# Side-chain replacements in a nanobody against a RelE/ParE family toxin

The target is a bacterial type II toxin-antitoxin system toxin of the RelE/ParE family.

Target sequence: MRLEITEPAEKDLADLDKTGRRIKVALDRLLTYPQAVDLKKLQGSPERWRLRVGDWRVILRLDRGQGVLYVLRIRHRREAYR

Starting nanobody, numbered sequentially along the chain: QVQLQESGGGLVQAGGSLRLSCAASGRTISTYAMGWFRKAPGKEREFVAAINGNGGSTYYADSVKGRFAFSRDNAKNTVYLQMNSLKPEDTAVYYCVANELKFLLSNSESLYDYWGQGTQVTVSS

Here is the predicted structure of the unmutated complex.
């Protein structure tokens, strides 16, 4: 499984110092032990997931055919409903 | 913290080979995600190769696939980039990068917290 960070998510992550590190750790755990992270499958297509890390939400897209997990956005919980 | 020191760069003719080394100190990197990026004058820094800390799975930029090989020697706390069939377009400063994350395999600069100083590779025509 390969992880790709999209350009919008790169910008989101760049402004997060300590929180950015926590999100990276959670992404690493997700790849090996998804039961240890707060993960919810979202409705619709393509297949998307929400990873919760404290007050932050990481929006992910899974491409099973290519074995790639895309990080689409990293949003504060107040912003994640937009 | 971990310190990364690249070596093995230099001047080589097109079609030639070089092996870059990246030795780590301060921490054992046997389970770290590692990568190589390069910066040519007048261009943005670009991804070259990644190797994860679990099983040594690798991923390469299309421009180097089939010519470059990334490997890990945990006994020496060192990773290598074997560069074959070098082209003038491969001329750049090559940076070794790392993160203590084990399972990530990524071409994204933002995932790598530790950066070496770089080693110059110059490929003449």
């Amino acid at each position: 499984m390969r992880l790709e960070i999209t350009e919008p998510a790169e910008k989101d992550l760049a402004d997060l110092d300590k929180t950015g590190r926590r999100i990276k750790v959670a992404l690493d755990r997700l790849l090996t032990y998804p039961q240890a992270v707060d993960l919810k499958k979202l409705q619709g297509s393509p297949e998307r997931w929400r990873l919760r890390v404290g007050d932050w939400r990481v929006i992910l897209r899974l491409d099973r055919g290519q074995g790639v997990l895309y990080v689409l956005r990293i949003r504060h919980r107040r912003e994640a409903y937009r | 913290q971990v310190q990364l020191q690249e070596s093995g760069g230099g001047l080589v003719q097109a079609g030639g080979s070089l092996r870059l080394s990246c030795a780590a100190s301060g921490r054992t990197i046997s389970t770290y995600a590692m990568g190589w990026f390069r910066k040519a004058p007048g261009k943005e820094r670009e991804f070259v190769a990644a190797i994860n800390g679990n099983g040594g799975s690798t991923y390469y930029a299309d421009s180097v696939k089939g010519r470059f090989a990334f490997s890990r020697d945990n006994a020496k706390n060192t990773v290598y980039l074997q560069m074959n069939s070098l082209k003038p377009e491969d001329t750049a400063v090559y940076y070794c990068v790392a993160n203590e994350l084990k399972f990530l395999l990524s071409n994204s600069e933002s995932l790598y917290d530790y950066w070496g100083q770089g080693t110059q590779v110059t490929v003449s025509s």

All structures and binding outcomes described here are computed predictions, not measurements.

Variant 1. K102E+L104F+L111G alters the binder's CDR3, where K102 and L104 make backbone hydrogen bonds to target D28. L104 also packs against target L3, D28 and L31, and L111 against target I5 and K24. Against the incumbent, initially the starting design, the replacements are predicted to leave a poorer binder. No reliable pose emerges. Glycine removes a packing side chain, and glutamate may be repelled by D28.

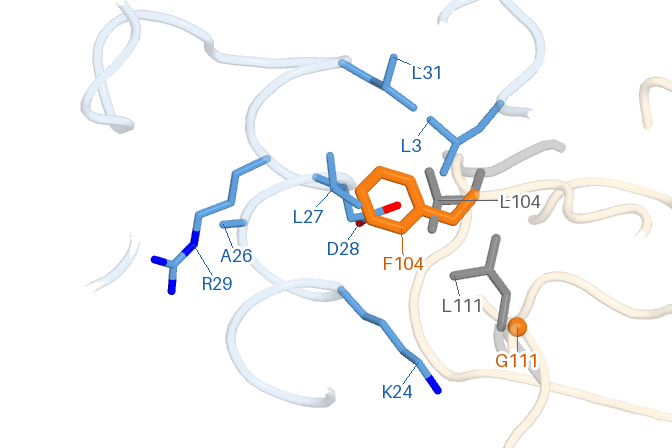
L104F+L111G overlaid on the incumbent's pose near target L3, K24, D28 and L31, with old side chains gray, new ones orange and target residues blue. The close-ups each come from a single predicted structure, whose polar contacts are dashed; the discussion ignores those that don't recur across predictions.

Variant 2. In E100D+L101D+L105I, binder E100 starts with a salt bridge to target R21, L101 rests on target K24, V25 and D28, and L105 hydrogen-bonds backbone to backbone with target L3. The predicted effect on binding is strongly unfavorable. The binder's placement is uncertain, but aspartate at 101 plausibly sets like charges together at target D28.

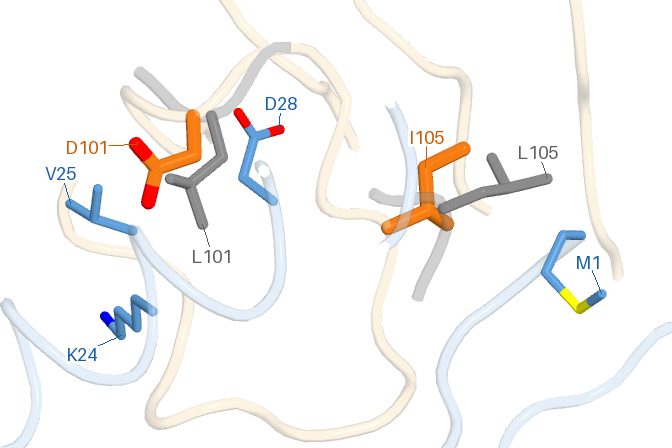
L101D+L105I with target M1, K24, V25 and D28.

Variant 3. F103L+L104V+S106N replaces L104 and two neighbors: F103, which packs on target D28 and T32 and bonds to D28 through its backbone, and S106, which hydrogen-bonds to the target L3 backbone. The computed consequence for complex formation is a large loss. Contacts cannot be assigned, though the smaller side chains at 103 and 104 may cover the target helix less well.

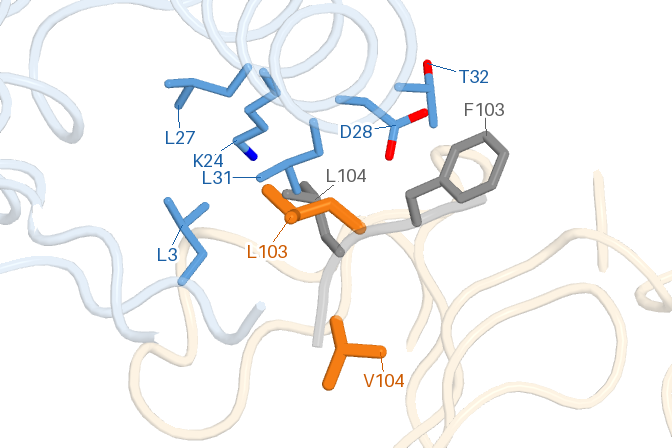
F103L+L104V overlaid on the incumbent's pose beside target L3, D28, L31 and T32.

Variant 4. F103Y+L104Y+L111Q changes binder residues lying against target T32, L31 and I5, respectively. Grafting it onto the incumbent is predicted to loosen its grip greatly, and no dependable complex forms in the model. Each replacement adds a polar group, which may be costly to bury against largely nonpolar surface.

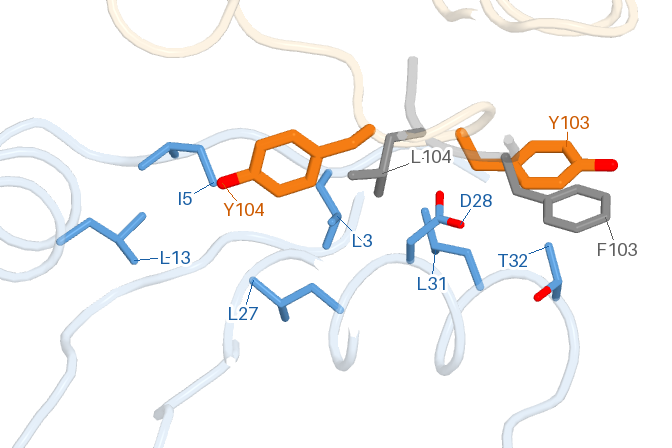
F103Y+L104Y with target L3, D28, L31 and T32.

Variant 5. L104F+L105G+L111D removes the binder leucines that meet target L31, the L3 backbone and I5, respectively. Predicted affinity declines from the incumbent's, and the pose is unresolved. Glycine could make the backbone pairing too flexible, while aspartate is a poor partner for target I5.

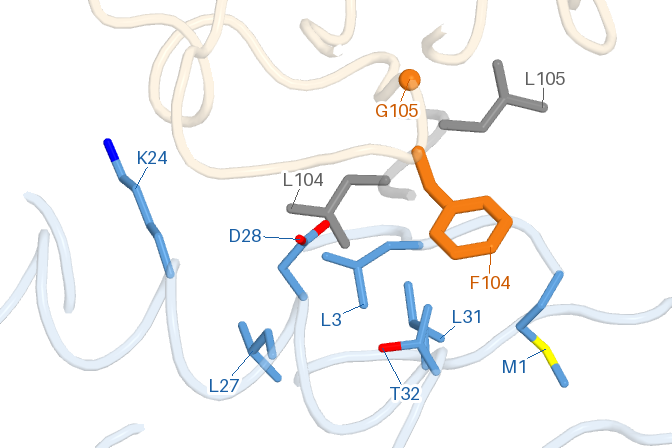
L104F+L105G overlaid on the incumbent's pose near target M1, L3, D28 and L31.

Variant 6. E100Q+N107I+L111V affects the binder's salt bridge to target R21, N107's packing on target E4, and L111's on target I5 and K24. Against the incumbent, it is predicted to leave a much poorer binder. Without a trustworthy pose, the lost charge and valine's shorter reach are only possible causes.

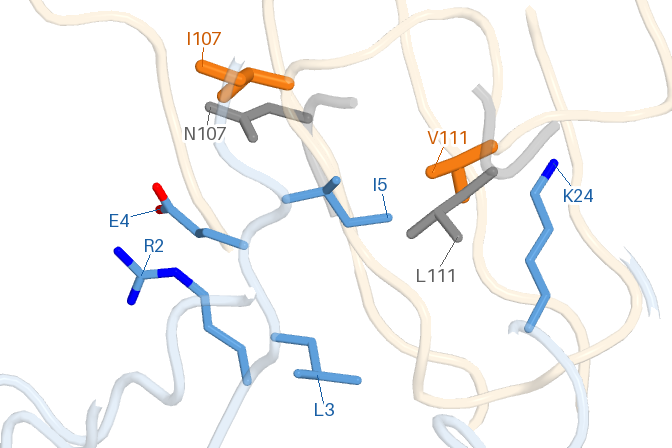
N107I+L111V with target E4, I5 and K24.

Variant 7. Y59D+L105E+S108M replaces CDR2 residue Y59, which packs on target R2, along with L105, paired with target L3, and S108, hydrogen-bonded to the target I5 backbone. The modelled effect is strongly unfavorable for binding, with no settled pose. Methionine lacks serine's hydroxyl and may be too bulky so close to the target strand.

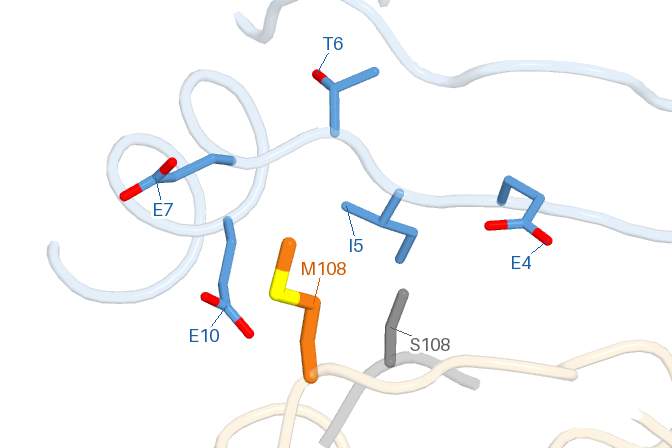
S108M with target E4, I5 and E10.

Variant 8. L104F+L111D+D113E changes the leucines facing target L31 and I5, and binder D113, which forms a salt bridge with target K24. Complex formation is predicted to suffer a large loss. The geometry is uncertain. Glutamate keeps the charge but may misplace it, and it accompanies two replacements already seen together in variant 5.

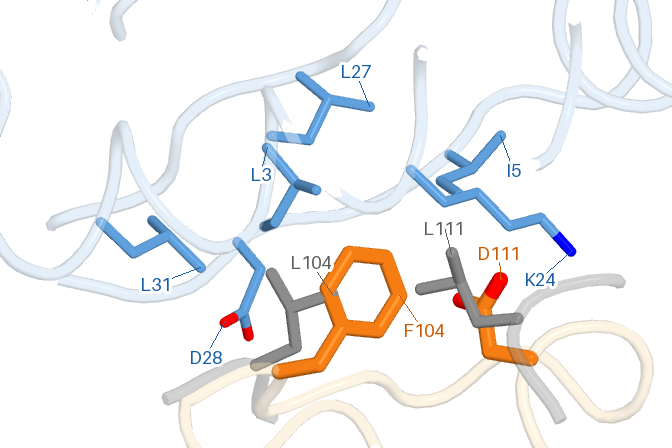
L104F+L111D with target L3, I5, K24 and L31.

Variant 9. L101I+F103N+L105S alters binder residues touching target V25, T32 and the L3 backbone, respectively. Grafting it onto the incumbent is expected to loosen its grip. No convincing pose results. Asparagine offers less surface than a ring, which could weaken packing across target D28 and T32.

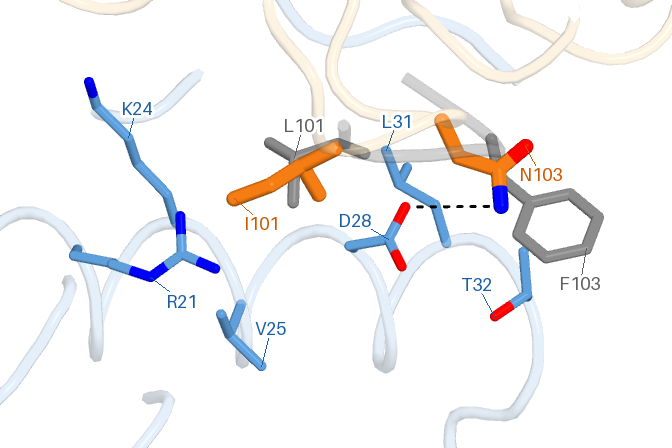
F103N+L101I with target K24, V25, D28 and T32.

Variant 10. Y59F+L101G+F103L changes the tyrosine against target R2 and two binder residues that pack on target D28. Computed affinity falls below the incumbent's, and the interface cannot be read reliably. Stripping the side chain from 101 and the ring from 103 may leave the helix poorly covered.

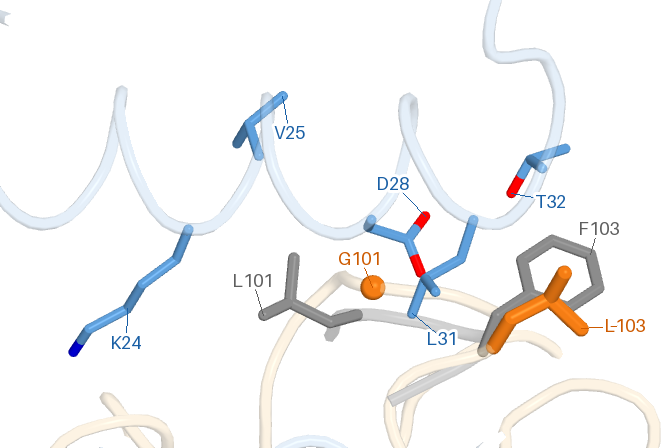
F103L+L101G with target V25, D28 and T32.

Variant 11. L105W+S110P+L111I replaces the leucines at target L3 and I5, plus binder S110, which hydrogen-bonds to target E10 and, through its backbone, to K24. Against the incumbent, the predicted result is a poorer binder, with no firm placement. Proline removes the hydroxyl and constrains the backbone, so it may disturb both bonds, though its role is not isolated.

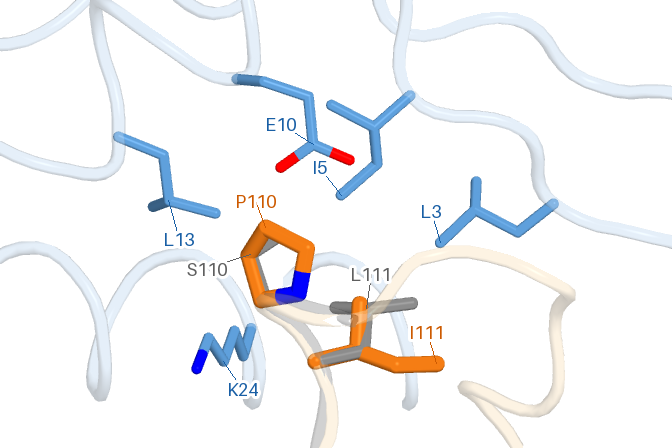
S110P+L111I overlaid on the incumbent's pose near target I5, E10 and K24.

Variant 12. E100D+S106V+N107E changes binder residues that engage target R21, the L3 backbone and E4, respectively. The predicted effect is unfavorable for binding, and the pose remains doubtful. Valine cannot make a side-chain hydrogen bond, and glutamate at 107 may repel target E4.

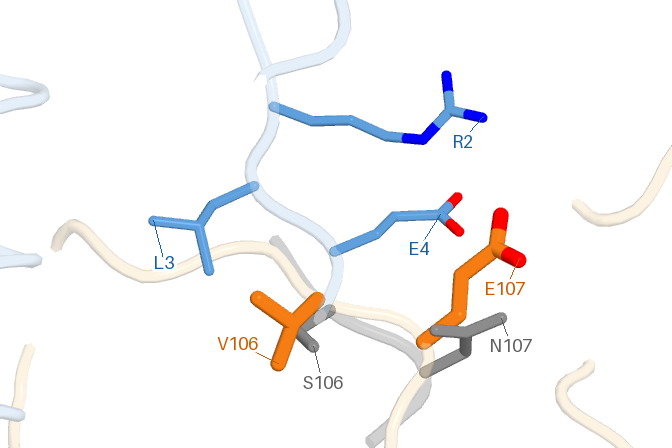
S106V+N107E with target R2, L3 and E4.

Variant 13. L101N+F103H+L104I replaces three binder residues that pack around target D28 and extend to K24, V25, L31, T32 and L3. The computed consequence for complex formation is a large gain, and this variant becomes the incumbent. H103 keeps the backbone bond to D28 and the packing on D28 and T32, while adding a side-chain hydrogen bond to D28. N101 packs on V25 and D28. I104 retains its backbone bond and packing at D28 but loses L3 and L31, and binder S110 loses its bond to target E10. A ring that can also donate a hydrogen bond plausibly suits the aspartate, although no replacement can be credited alone.

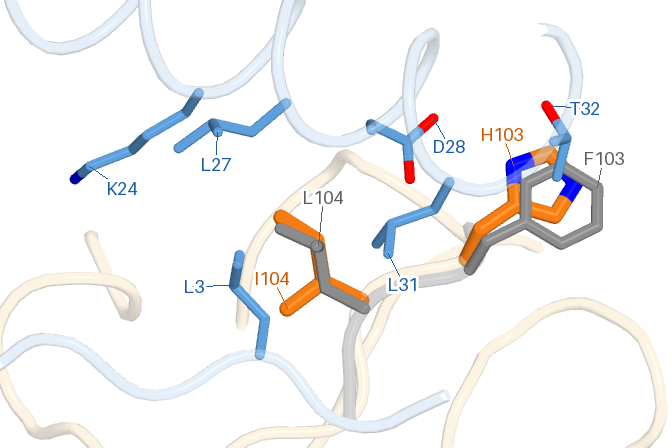
F103H+L104I with target L3, D28, L31 and T32.

Variant 14. I104V+S108T+Y114L changes I104 at target D28, S108 at the target I5 backbone, and Y114, which only grazes target R21. Grafting it onto the new incumbent is predicted to loosen its grip sharply. No pose is secure. Threonine keeps the hydroxyl, but its methyl may crowd the strand, and valine may again be too short at 104.

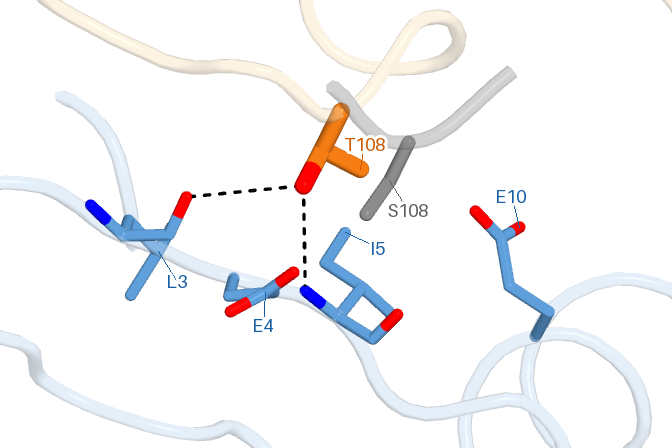
S108T with target L3, E4, I5 and E10.

Variant 15. N101R+I104R+S106Y replaces N101 on target V25 and D28, I104 on D28, and S106 at the target L3 backbone. Predicted affinity drops far below the incumbent's, without a credible pose. Arginine could in principle pair with D28, but all three new side chains may be too large, and target K24 places a positive charge nearby.

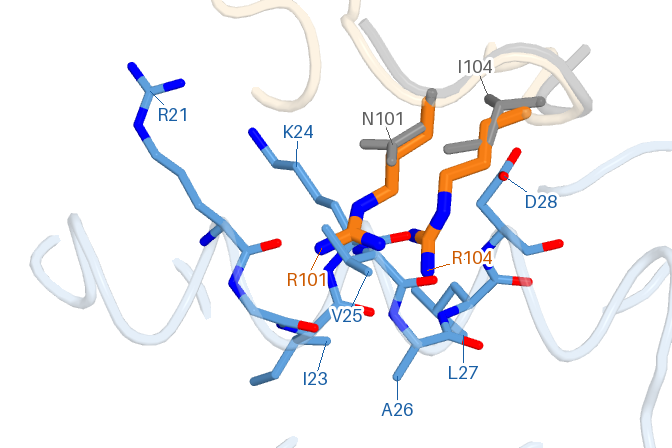
N101R+I104R overlaid on the incumbent's pose near target R21, K24, V25 and D28.

Variant 16. Y59R+I104F+Y114R changes binder residues that contact target R2, D28 and, marginally, R21. Against the incumbent, it is expected to leave a far poorer binder. The complex is poorly defined. Both new arginines could be repelled by target arginines, and the repeated losses with aromatics at 104 suggest a poor fit there.

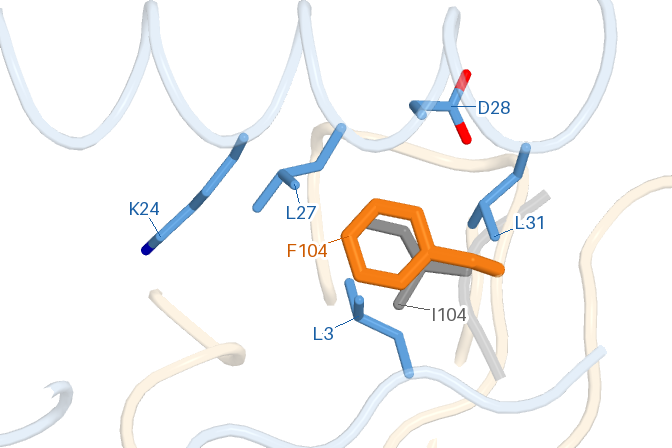
I104F overlaid on the incumbent's pose beside target L3, D28 and L31.

Variant 17. G53S+N107P+L111I replaces CDR2 residue G53, which has no persistent target contact, N107 on target E4, and L111, now against target L3, I5 and K24. The predicted effect is favorable for binding, and the variant takes over as incumbent. S53 likewise makes no stable contact, P107 packs on E4, and I111 packs only on I5. Elsewhere, N101 regains target K24, I104 regains L31 but loses its backbone bond to D28, and S110 recovers its bond to E10. Proline may stiffen the loop in a useful shape, though the contacts do not identify the cause. L111I also appeared in variant 11, so its value cannot be judged apart from its companions.

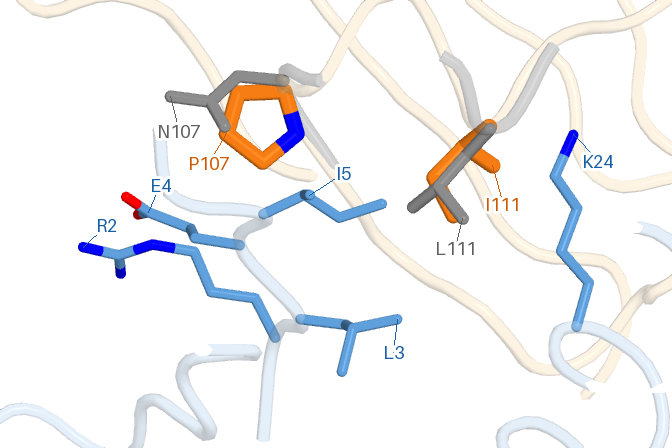
N107P+L111I with target L3, E4, I5 and K24.

Variant 18. N101K+L105S+S106D changes N101 on target K24, V25 and D28, L105, which now packs on target R2 while pairing with L3, and S106 at the L3 backbone. A large loss in complex formation is predicted, and no contacts can be trusted. Lysine may be repelled by K24, serine gives up packing surface, and aspartate cannot donate a hydrogen bond as a hydroxyl does.

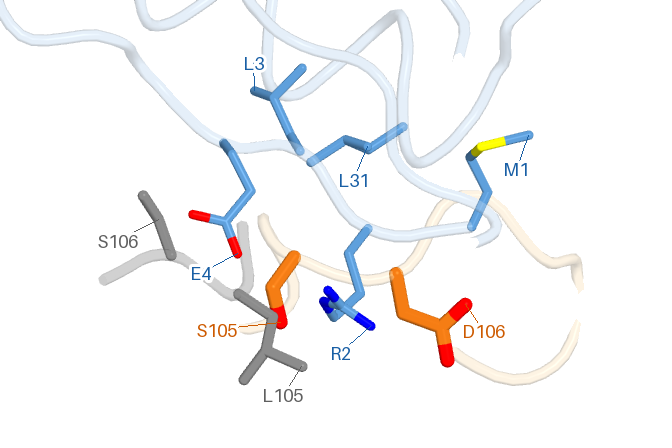
L105S+S106D with target M1, R2 and L3.

Variant 19. K102V+S106P+S108A replaces K102, now only brushing target D28, and the serines bonded to the target backbone at L3 and I5. Grafting it onto the incumbent is predicted to weaken its grip severely. The model finds no clear pose, plausibly because both hydroxyls are gone and proline distorts the segment lying along the strand.

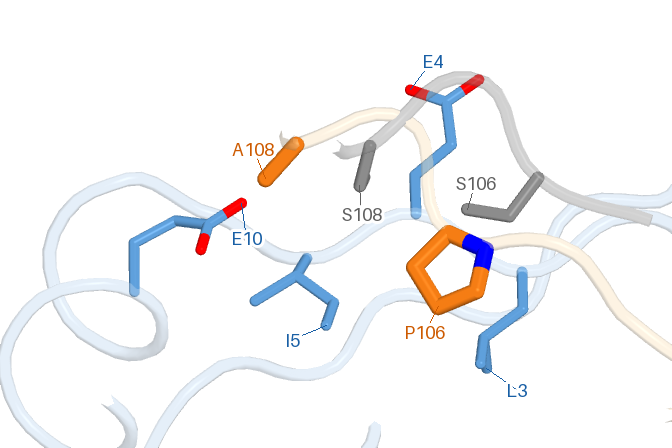
S106P+S108A overlaid on the incumbent's pose near target L3, E4 and I5.

The best design is variant 17, carrying G53S+L101N+F103H+L104I+N107P+L111I. It is predicted to bind far better than the starting nanobody, with a confidently modelled interface.

Final sequence: QVQLQESGGGLVQAGGSLRLSCAASGRTISTYAMGWFRKAPGKEREFVAAINSNGGSTYYADSVKGRFAFSRDNAKNTVYLQMNSLKPEDTAVYYCVANENKHILSPSESIYDYWGQGTQVTVSS

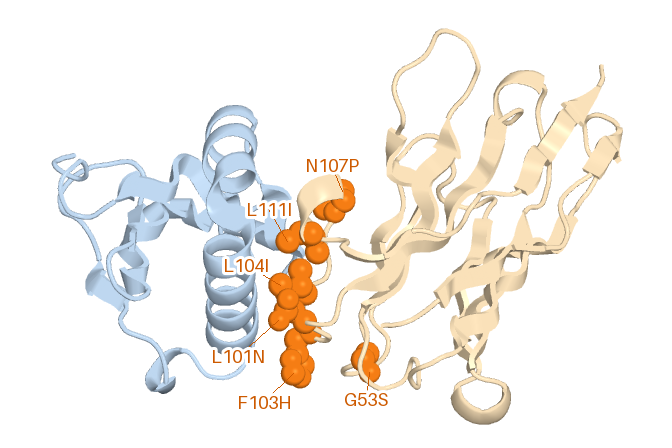
The final complex, with the target pale blue, the binder pale orange and side chains that differ from the start as orange spheres.

The predictions favor a CDR3 that spans the target's N-terminal strand and the helix around D28. Along the strand, binder L105 pairs with the L3 backbone, the small hydroxyl side chains of S106 and S108 bond to the backbone at L3 and I5, and P107 rests on E4. CDR2 contributes Y59 against target R2. On the helix, the favored set is a small, neutral N101 over K24, V25 and D28, and a hydrogen-bonding H103 ring at D28 and T32. Leucine or isoleucine suits 104, against target L3 and L31, and 111, against I5. Binder S110 bonds to target E10 and K24, and the acidic D113 bridges R21 and K24.

The predictions disfavor aromatics, valine or arginine at 104, charged residues at 101, polar or shortened side chains at 111, and the replacements tried for L105, S106 and S108. Because every variant combines several replacements, these preferences are inferences from combinations rather than isolated effects.